The starting design is a 68-residue minibinder that lays two helices and an N-terminal loop across the strands of holo-[acyl-carrier-protein] synthase from Bacillota. All structures and outcomes described here come from prediction, and none has been measured in the laboratory.

Target sequence: MNGSVGMDLAEISRIRKAMENPRFLLEFFTESERAYITARHTPEQSAAGAWAAKEAFSKAVGTGVRGWSLREVEVLHDPLGQPVLRLHGRAAQQFSDYAFSLSISHTDTMAAAVVLAEKQGGK

Starting binder: DDSDYEDFQFDSLETILRALMSEAKKTARDYVADNEGLDEDDEEAKEILKLLKKAAKDLPKKIEKRNQ

Predicted structure:
């Protein structure tokens, strides 16, 4: 079984500034992601975590954002509030043989995300 | 290999953890390099590495619970 790791950091202040333009959330986040983010006590912290997660995913798969888009890699949350990845569109097609694990941590100023990509099946 | 990133075989959770810690150090180093006024000895740089390690350590626990 092959695996790869990606990590990224996002400065919360830079995400807060990016969010001043409403096109930022619309372009890079799905409706479900935006609903979660805007409902949080600190929306910019949640957005920074999700942004870092999407970038960490891109590093983990190692292809760059080619033939798919960051909106197709959704950062959702389970009933306990733990972040999970869901792929759709071309990303789901391209990485159909993979399982992903995601972890996000924050400080007051920084979000960190780690993605483990595991290629499934007997290769 | 078909990847631009380093691939590895997952023989154990220990192997996964080692890869995660190596990537955490690389990521922190890259952040320091991109922030000209920041030094590896600065408290901010140490806190960034600590944050990455914390996120990394949570992944093996998620994998273990999933397999139980």
């Amino acid at each position: 079984m092959n695996g790869s790791v990606g990590m990224d950091l996002a400065e919360i202040s830079r995400i807060r500034k990016a969010m001043e333009n409403p096109r930022f959330l619309l372009e890079f986040f799905t409706e479900s992601e935006r609903a979660y983010i805007t409902a949080r006590h600190t929306p910019e912290q949640s957005a920074a975590g999700a942004w870092a997660a999407k970038e960490a995913f891109s590093k983990a798969v190692g292809t760059g954002v080619r033939g798919w888009s960051l909106r197709e890699v959704e950062v959702l949350h389970d009933p306990l509030g733990q972040p999970v990845l869901r792929l759709h569109g071309r990303a789901a097609q391209q990485f159909s043989d993979y399982a992903f694990s995601l972890s996000i941590s924050h400080t007051d100023t920084m979000a960190a995300a780690v993605v483990l990509a595991e290629k499934q099946g007997g290769k | 290999d078909d990847s631009d990133y380093e691939d590895f075989q997952f023989d154990s959770l220990e192997t996964i953890l080692r890869a995660l810690m190596s990537e955490a150090k690389k990521t922190a180093r890259d952040y320091v390099a991109d922030n000209e006024g920041l030094d590896e000895d600065d408290e901010e740089a140490k806190e960034i590495l600590k944050l990455l390690k914390k996120a990394a350590k949570d992944l093996p626990k998620k994998i273990e619970k999933r397999n139980q």

The binder's first helix runs along target Val5, Met7 and Leu9. Its second helix shares Met7 and Leu9 and also covers target Ser101 to Thr107 and Met110 to Glu118, while binder Phe8 in the loop forms a backbone hydrogen bond with target Gly3. Each mutant is compared with the template, the best design so far.

Thr27Arg + Leu59Ala is predicted to be severely damaging, leaving no reliable pose. Binder Thr27 lies against target Met7 and Leu9, and Leu59 covers target Ser101, Leu102, Ser103 and Val114. Arginine may bring bulk and charge to a nonpolar patch while alanine leaves a gap, but their effects cannot be separated.

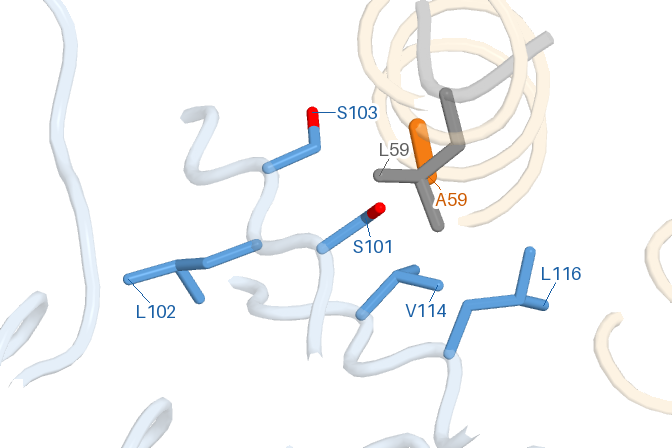
Leu59Ala beside target Ser101, Leu102, Ser103, Val114 and Leu116, with the old side chain gray, the new one orange and target residues blue. Each close-up shows one of several predicted models, with close polar atoms joined by dashes; some don't hold up in repeat predictions, and the text doesn't count them.

Glu23Ala + Asp42Ser is predicted to be tolerated, with no clear gain, so the template stays. Binder Glu23 touches target Val5 and Met7, and alanine keeps the Met7 contact, suggesting that these nonpolar neighbors have little use for a carboxylate. Position 42 makes no lasting contact in either form.

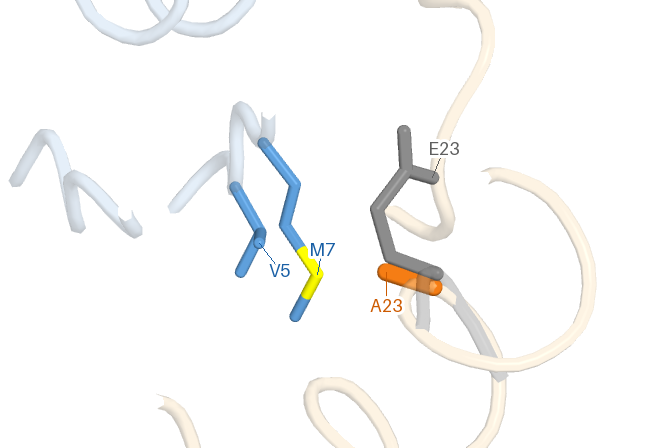
Glu23Ala with target Val5 and Met7.

With Leu20Arg + Leu52Phe, the modelled interface deteriorates sharply and the binder has no dependable placement. Both leucines rest on target Met7, with Leu20 also reaching target Val5 and Leu52 reaching target Leu9. Burying a charge is costly, and a rigid ring may not fit where a branched aliphatic chain does.

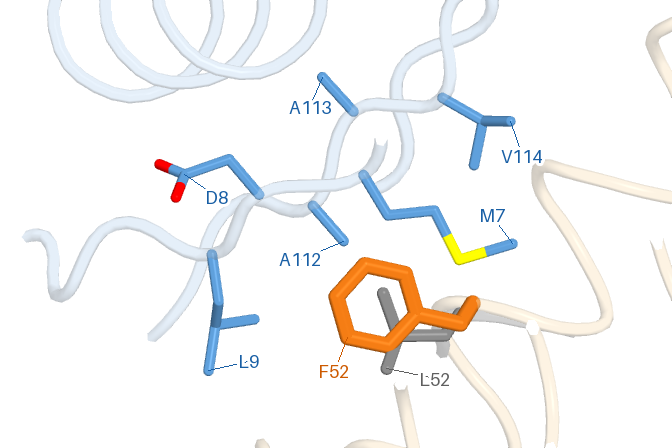
Leu52Phe among target Met7, Leu9, Ala112 and Val114.

Leu20Phe + Leu51Gln is predicted to be highly damaging, and the pose becomes uncertain. Binder Leu51 sits against target Ser105, His106, Thr107, Met110 and Ala112. Some of these are polar, but an amide there would need well-placed hydrogen-bond partners to repay its lost water. The ring at position 20 could also crowd target Val5 and Met7.

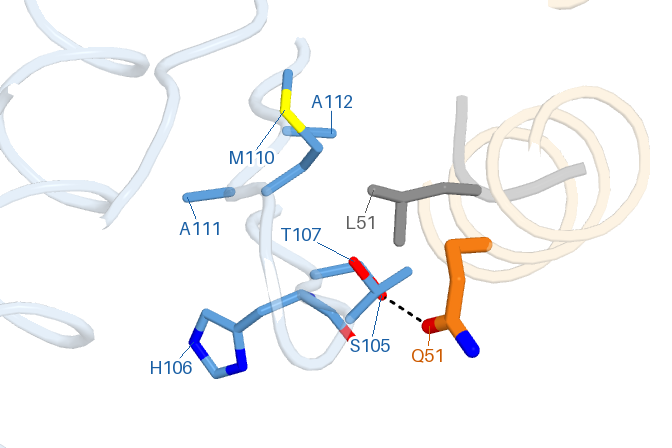
Leu51Gln with target Ser105, His106, Thr107, Met110 and Ala112.

Asp2Asn + Asn67Arg is predicted to be advantageous and becomes the template. Neither original residue holds a stable contact, nor does binder Asn2 here. Arg67, however, forms a salt bridge with target Glu118, already paired with binder Arg66. This added charge pairing is the likelier cause, although it is not tested alone.

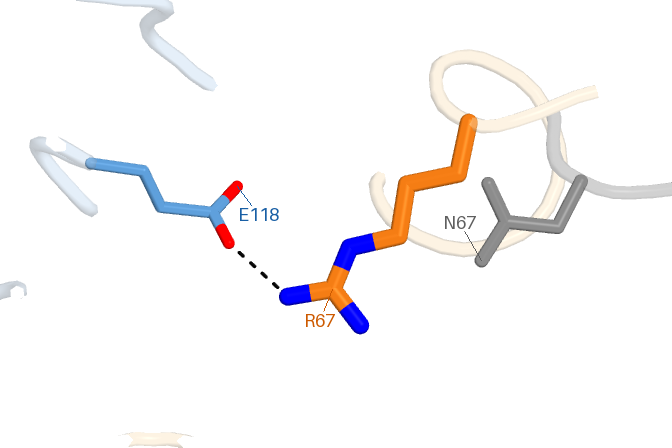
Asn67Arg and target Glu118.

The modelled interface deteriorates greatly with Leu52Phe + Lys62Trp, for which no convincing pose emerges. Binder Lys62 donates a hydrogen bond to the backbone of target Leu102, which a bulky indole is unlikely to reproduce. Phenylalanine again replaces the leucine on target Met7 and Leu9, raising suspicion of that mutation without isolating it.

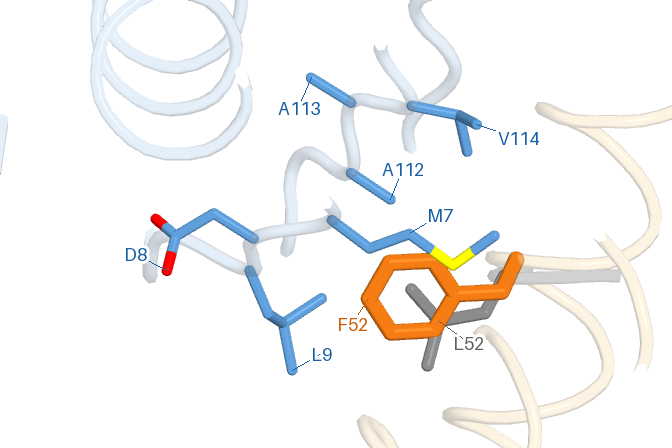
Leu52Phe near target Met7, Leu9, Ala112 and Val114.

Leu51Asn + Lys62Glu is predicted to be very damaging, again without a trustworthy pose. Asparagine offers less nonpolar surface than leucine to the site around target Met110 and Ala112. Glutamate, unlike lysine, normally cannot donate a hydrogen bond to the backbone of target Leu102. Either loss could account for the result.

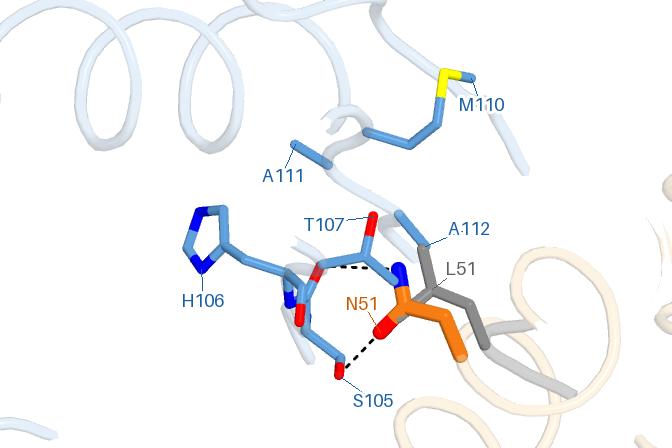
Leu51Asn against target Ser105, His106, Thr107, Met110 and Ala112.

For Leu51Val + Ala56Met, the modelled interface deteriorates markedly, although the binder stays docked. Val51 keeps most of leucine's neighbors but loses target Met110. Met56 presses on target Met7 and Val114, which alanine only grazes, and binder Lys54 gains target Ser105. The new contacts evidently do not compensate; valine may be too short, or methionine too large.

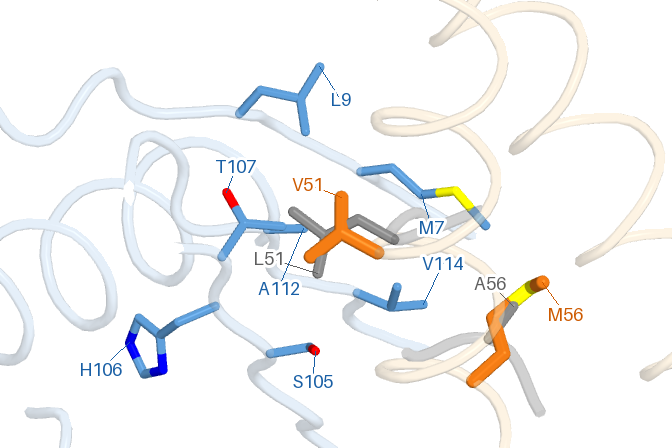
Leu51Val and Ala56Met with target Met7, Leu9, Ser105, Thr107, Ala112 and Val114.

Ala24Gln + Ile63Phe is predicted to be strongly damaging, and the binder's position is unresolved. Binder Ala24 sits directly on target Met7, and Ile63 on target Leu116. Both replacements are larger, so crowding at either site is plausible.

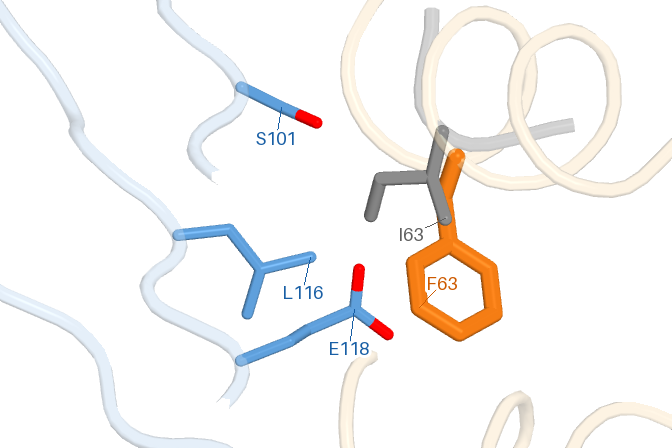
Ile63Phe beside target Ser101, Leu116 and Glu118.

With Asp7Glu + Ile63Val, the modelled interface improves, and this mutant is the new template. Binder Glu7 just reaches target Gly3, where aspartate has no steady partner. Val63 keeps the contact with target Leu116, while binder Lys54 and Leu59 pick up target Ser105 and Val114, respectively. The smaller side chain may let the helix settle, but the credit belongs to the pair.

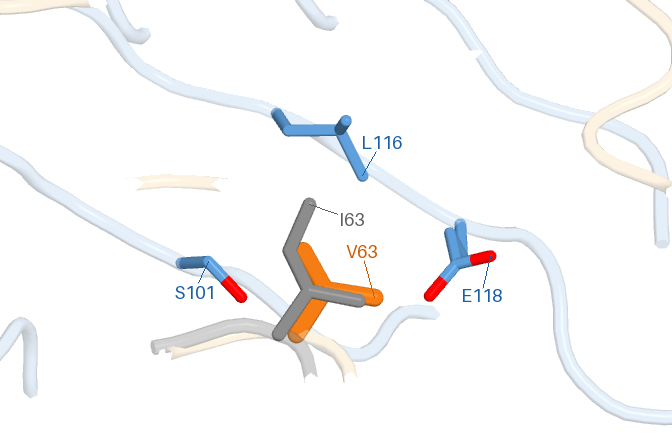
Ile63Val beside target Ser101, Leu116 and Glu118.

Leu51Phe + Arg67Glu is predicted to be severely damaging. Phe51 keeps leucine's neighbors and adds target Leu9 and Ala111, and binder Glu23 gains target Gly6, but binder Ile48 and Lys54 lose target Leu9 and Ser105. The ring may be displacing its own helix. Glu67 also replaces the salt bridge to target Glu118 with a close, presumably repulsive, like charge.

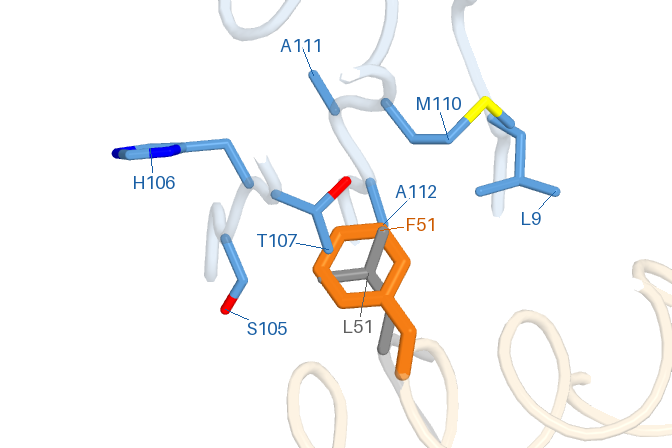
Leu51Phe among target Leu9, Ser105, His106, Thr107, Met110 and Ala112.

Under Gln9His + Leu52Arg, the modelled interface deteriorates drastically and no pose is credible. Binder Gln9 offers a hydrogen bond to target Asn2, which histidine may not preserve. The stronger suspect is arginine, whose charge would replace a leucine packed against hydrophobic target Met7 and Leu9.

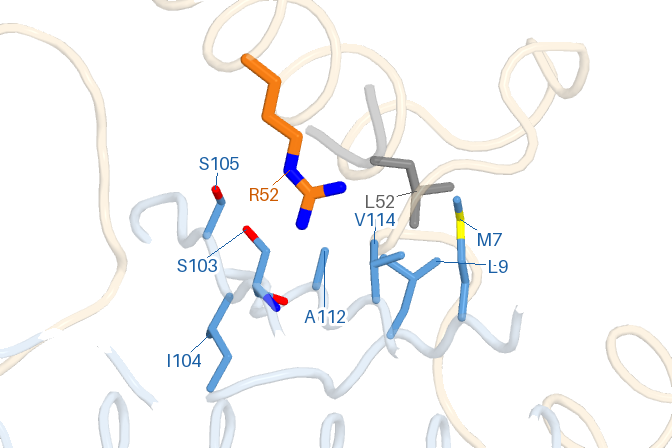
Leu52Arg, laid onto the earlier design's pose, with target Met7, Leu9, Ala112 and Val114.

Glu7Tyr + Ala56Val is predicted to be damaging, though less severely. Binder Tyr7 leans on target Asn2 instead of brushing Gly3, and Val56, like alanine, scarcely meets target Met7 and Val114. Binder Leu51 gains a backbone hydrogen bond to target Ser105, but binder Ile16, Leu20 and Leu59 lose target Leu116, Met7 and Ser103, respectively. These scattered losses suggest a shift in seating, whose origin is unclear.

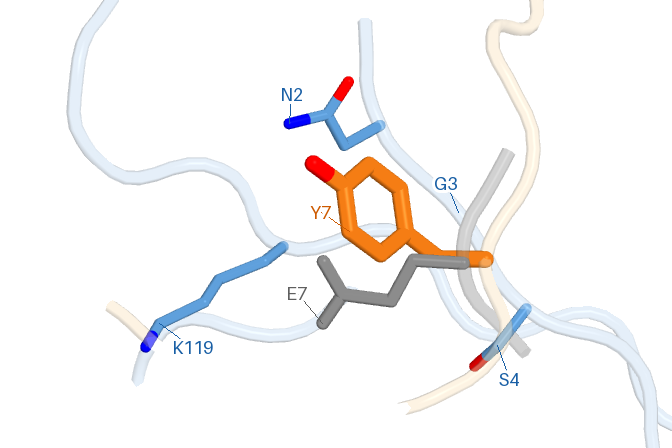
Glu7Tyr with target Asn2, Gly3, Ser4 and Lys119.

Leu20Phe + Ala55Ile is predicted to be heavily damaging and yields no settled pose. Binder Ala55 lies close enough for its backbone to hydrogen bond with target Ser103, an approach that isoleucine could obstruct. Phenylalanine may again fit poorly over target Val5 and Met7.

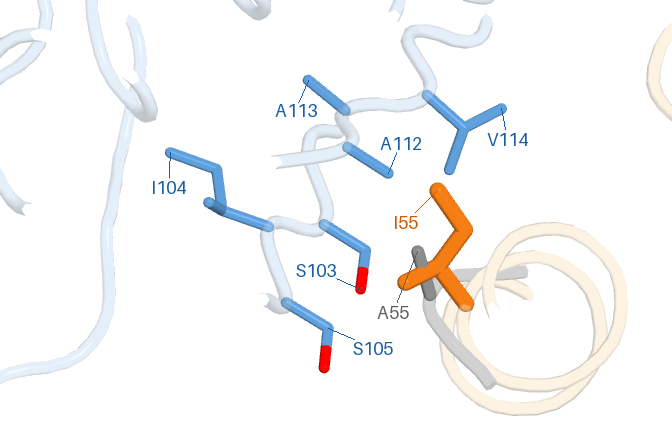
Ala55Ile against target Ser103, Ile104, Ser105, Ala112 and Val114.

The modelled interface deteriorates steeply with Phe10Gln + Arg67Leu. Binder Phe10 contacts target Gly3, Ser4, Leu116 and Glu118 and forms a backbone hydrogen bond with target Met1; glutamine holds none of these. Leu67 gives up the bridge to target Glu118 and merely skims target Met1. Binder Tyr5, Gln9 and Lys54 also lose contacts, and gains at Ile16, Thr27 and Tyr31 do not offset what looks like a loosened loop.

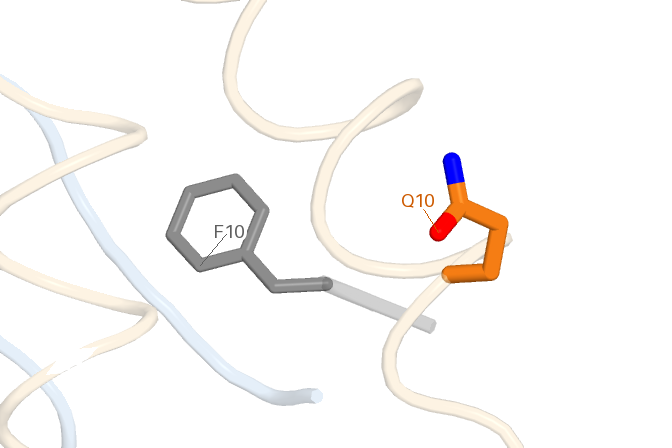
Phe10Gln, with the old binder laid onto the new pose and no target residue close enough to be drawn.

Phe8Tyr + Glu23Ala is predicted to be advantageous and is carried forward. Binder Tyr8 keeps the backbone hydrogen bond to target Gly3, and Ala23 touches target Val5 and Met7. Binder Glu6 gains a backbone hydrogen bond to target Ser4 and Thr27 regains target Leu9, while Ile16 loses target Leu116. Because Glu23Ala was neutral in another pairing, tyrosine may contribute more, though the template has since changed.

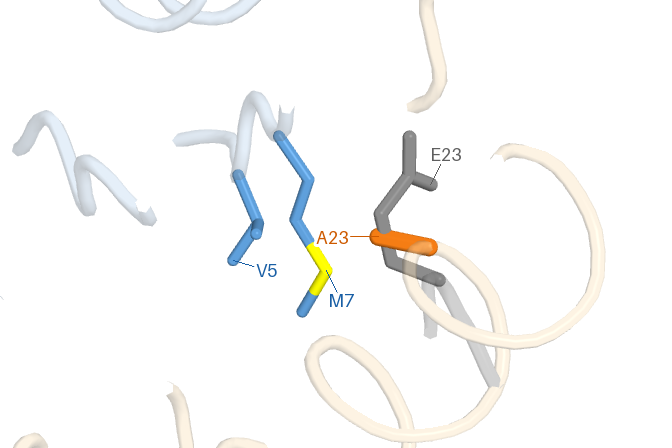
Glu23Ala over target Val5 and Met7.

Gln9Asn + Glu43Pro is predicted to be tolerated, leaving the template unchanged. In this template binder Gln9 only brushes target Met1 and Asn2, as does asparagine. Position 43 stays clear of the target, so the interface probably senses little of either mutation.

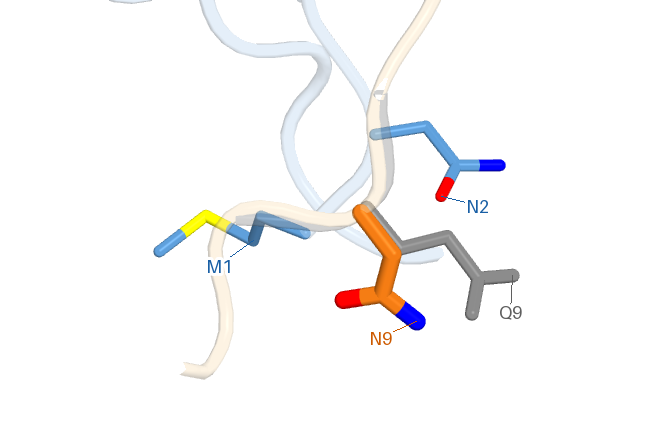
Gln9Asn next to target Met1 and Asn2.

The best design therefore carries Asp2Asn + Asp7Glu + Phe8Tyr + Glu23Ala + Ile63Val + Asn67Arg, and its confidently modelled interface is far better than the starting one. In this complex, binder Glu7 forms a salt bridge with target Lys119, and binder Asn2 hydrogen bonds to the backbone of target Gly62.

Best design: DNSDYEEYQFDSLETILRALMSAAKKTARDYVADNEGLDEDDEEAKEILKLLKKAAKDLPKKVEKRRQ

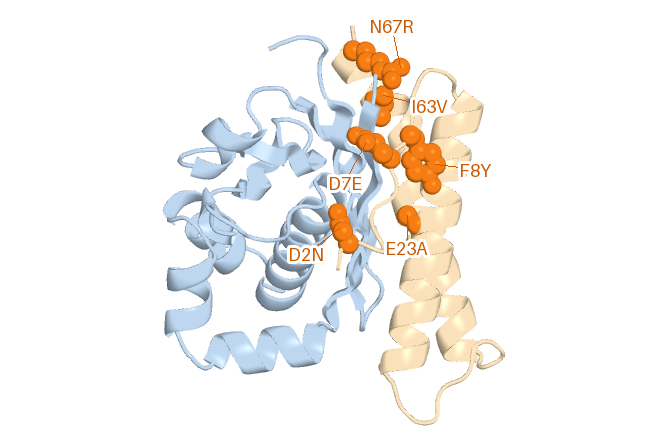
The whole final complex, with the target pale blue, the binder pale orange and side chains that differ from the start as orange spheres.

The predictions, all drawn from paired mutations, favor a close-fitting aliphatic core: leucines at binder positions 20 and 52 over target Val5, Met7 and Leu9, at 51 beside target Met110 and Ala112, and at 59 over target Val114. They favor small residues where the helices approach the target, namely alanine at 23, 24, 55 and 56, threonine at 27, and valine at 63 against target Leu116.

Around that core, they favor aromatic residues at binder positions 8 and 10 with backbone pairing to the target's N-terminus, glutamate at 7 near target Lys119, lysine at 62 for the backbone of target Leu102, and arginines at 66 and 67 facing target Glu118. The changes to avoid, as modelled, are polar, charged, aromatic or shortened replacements for the core leucines, added bulk at the tight positions, and an acidic residue facing target Glu118.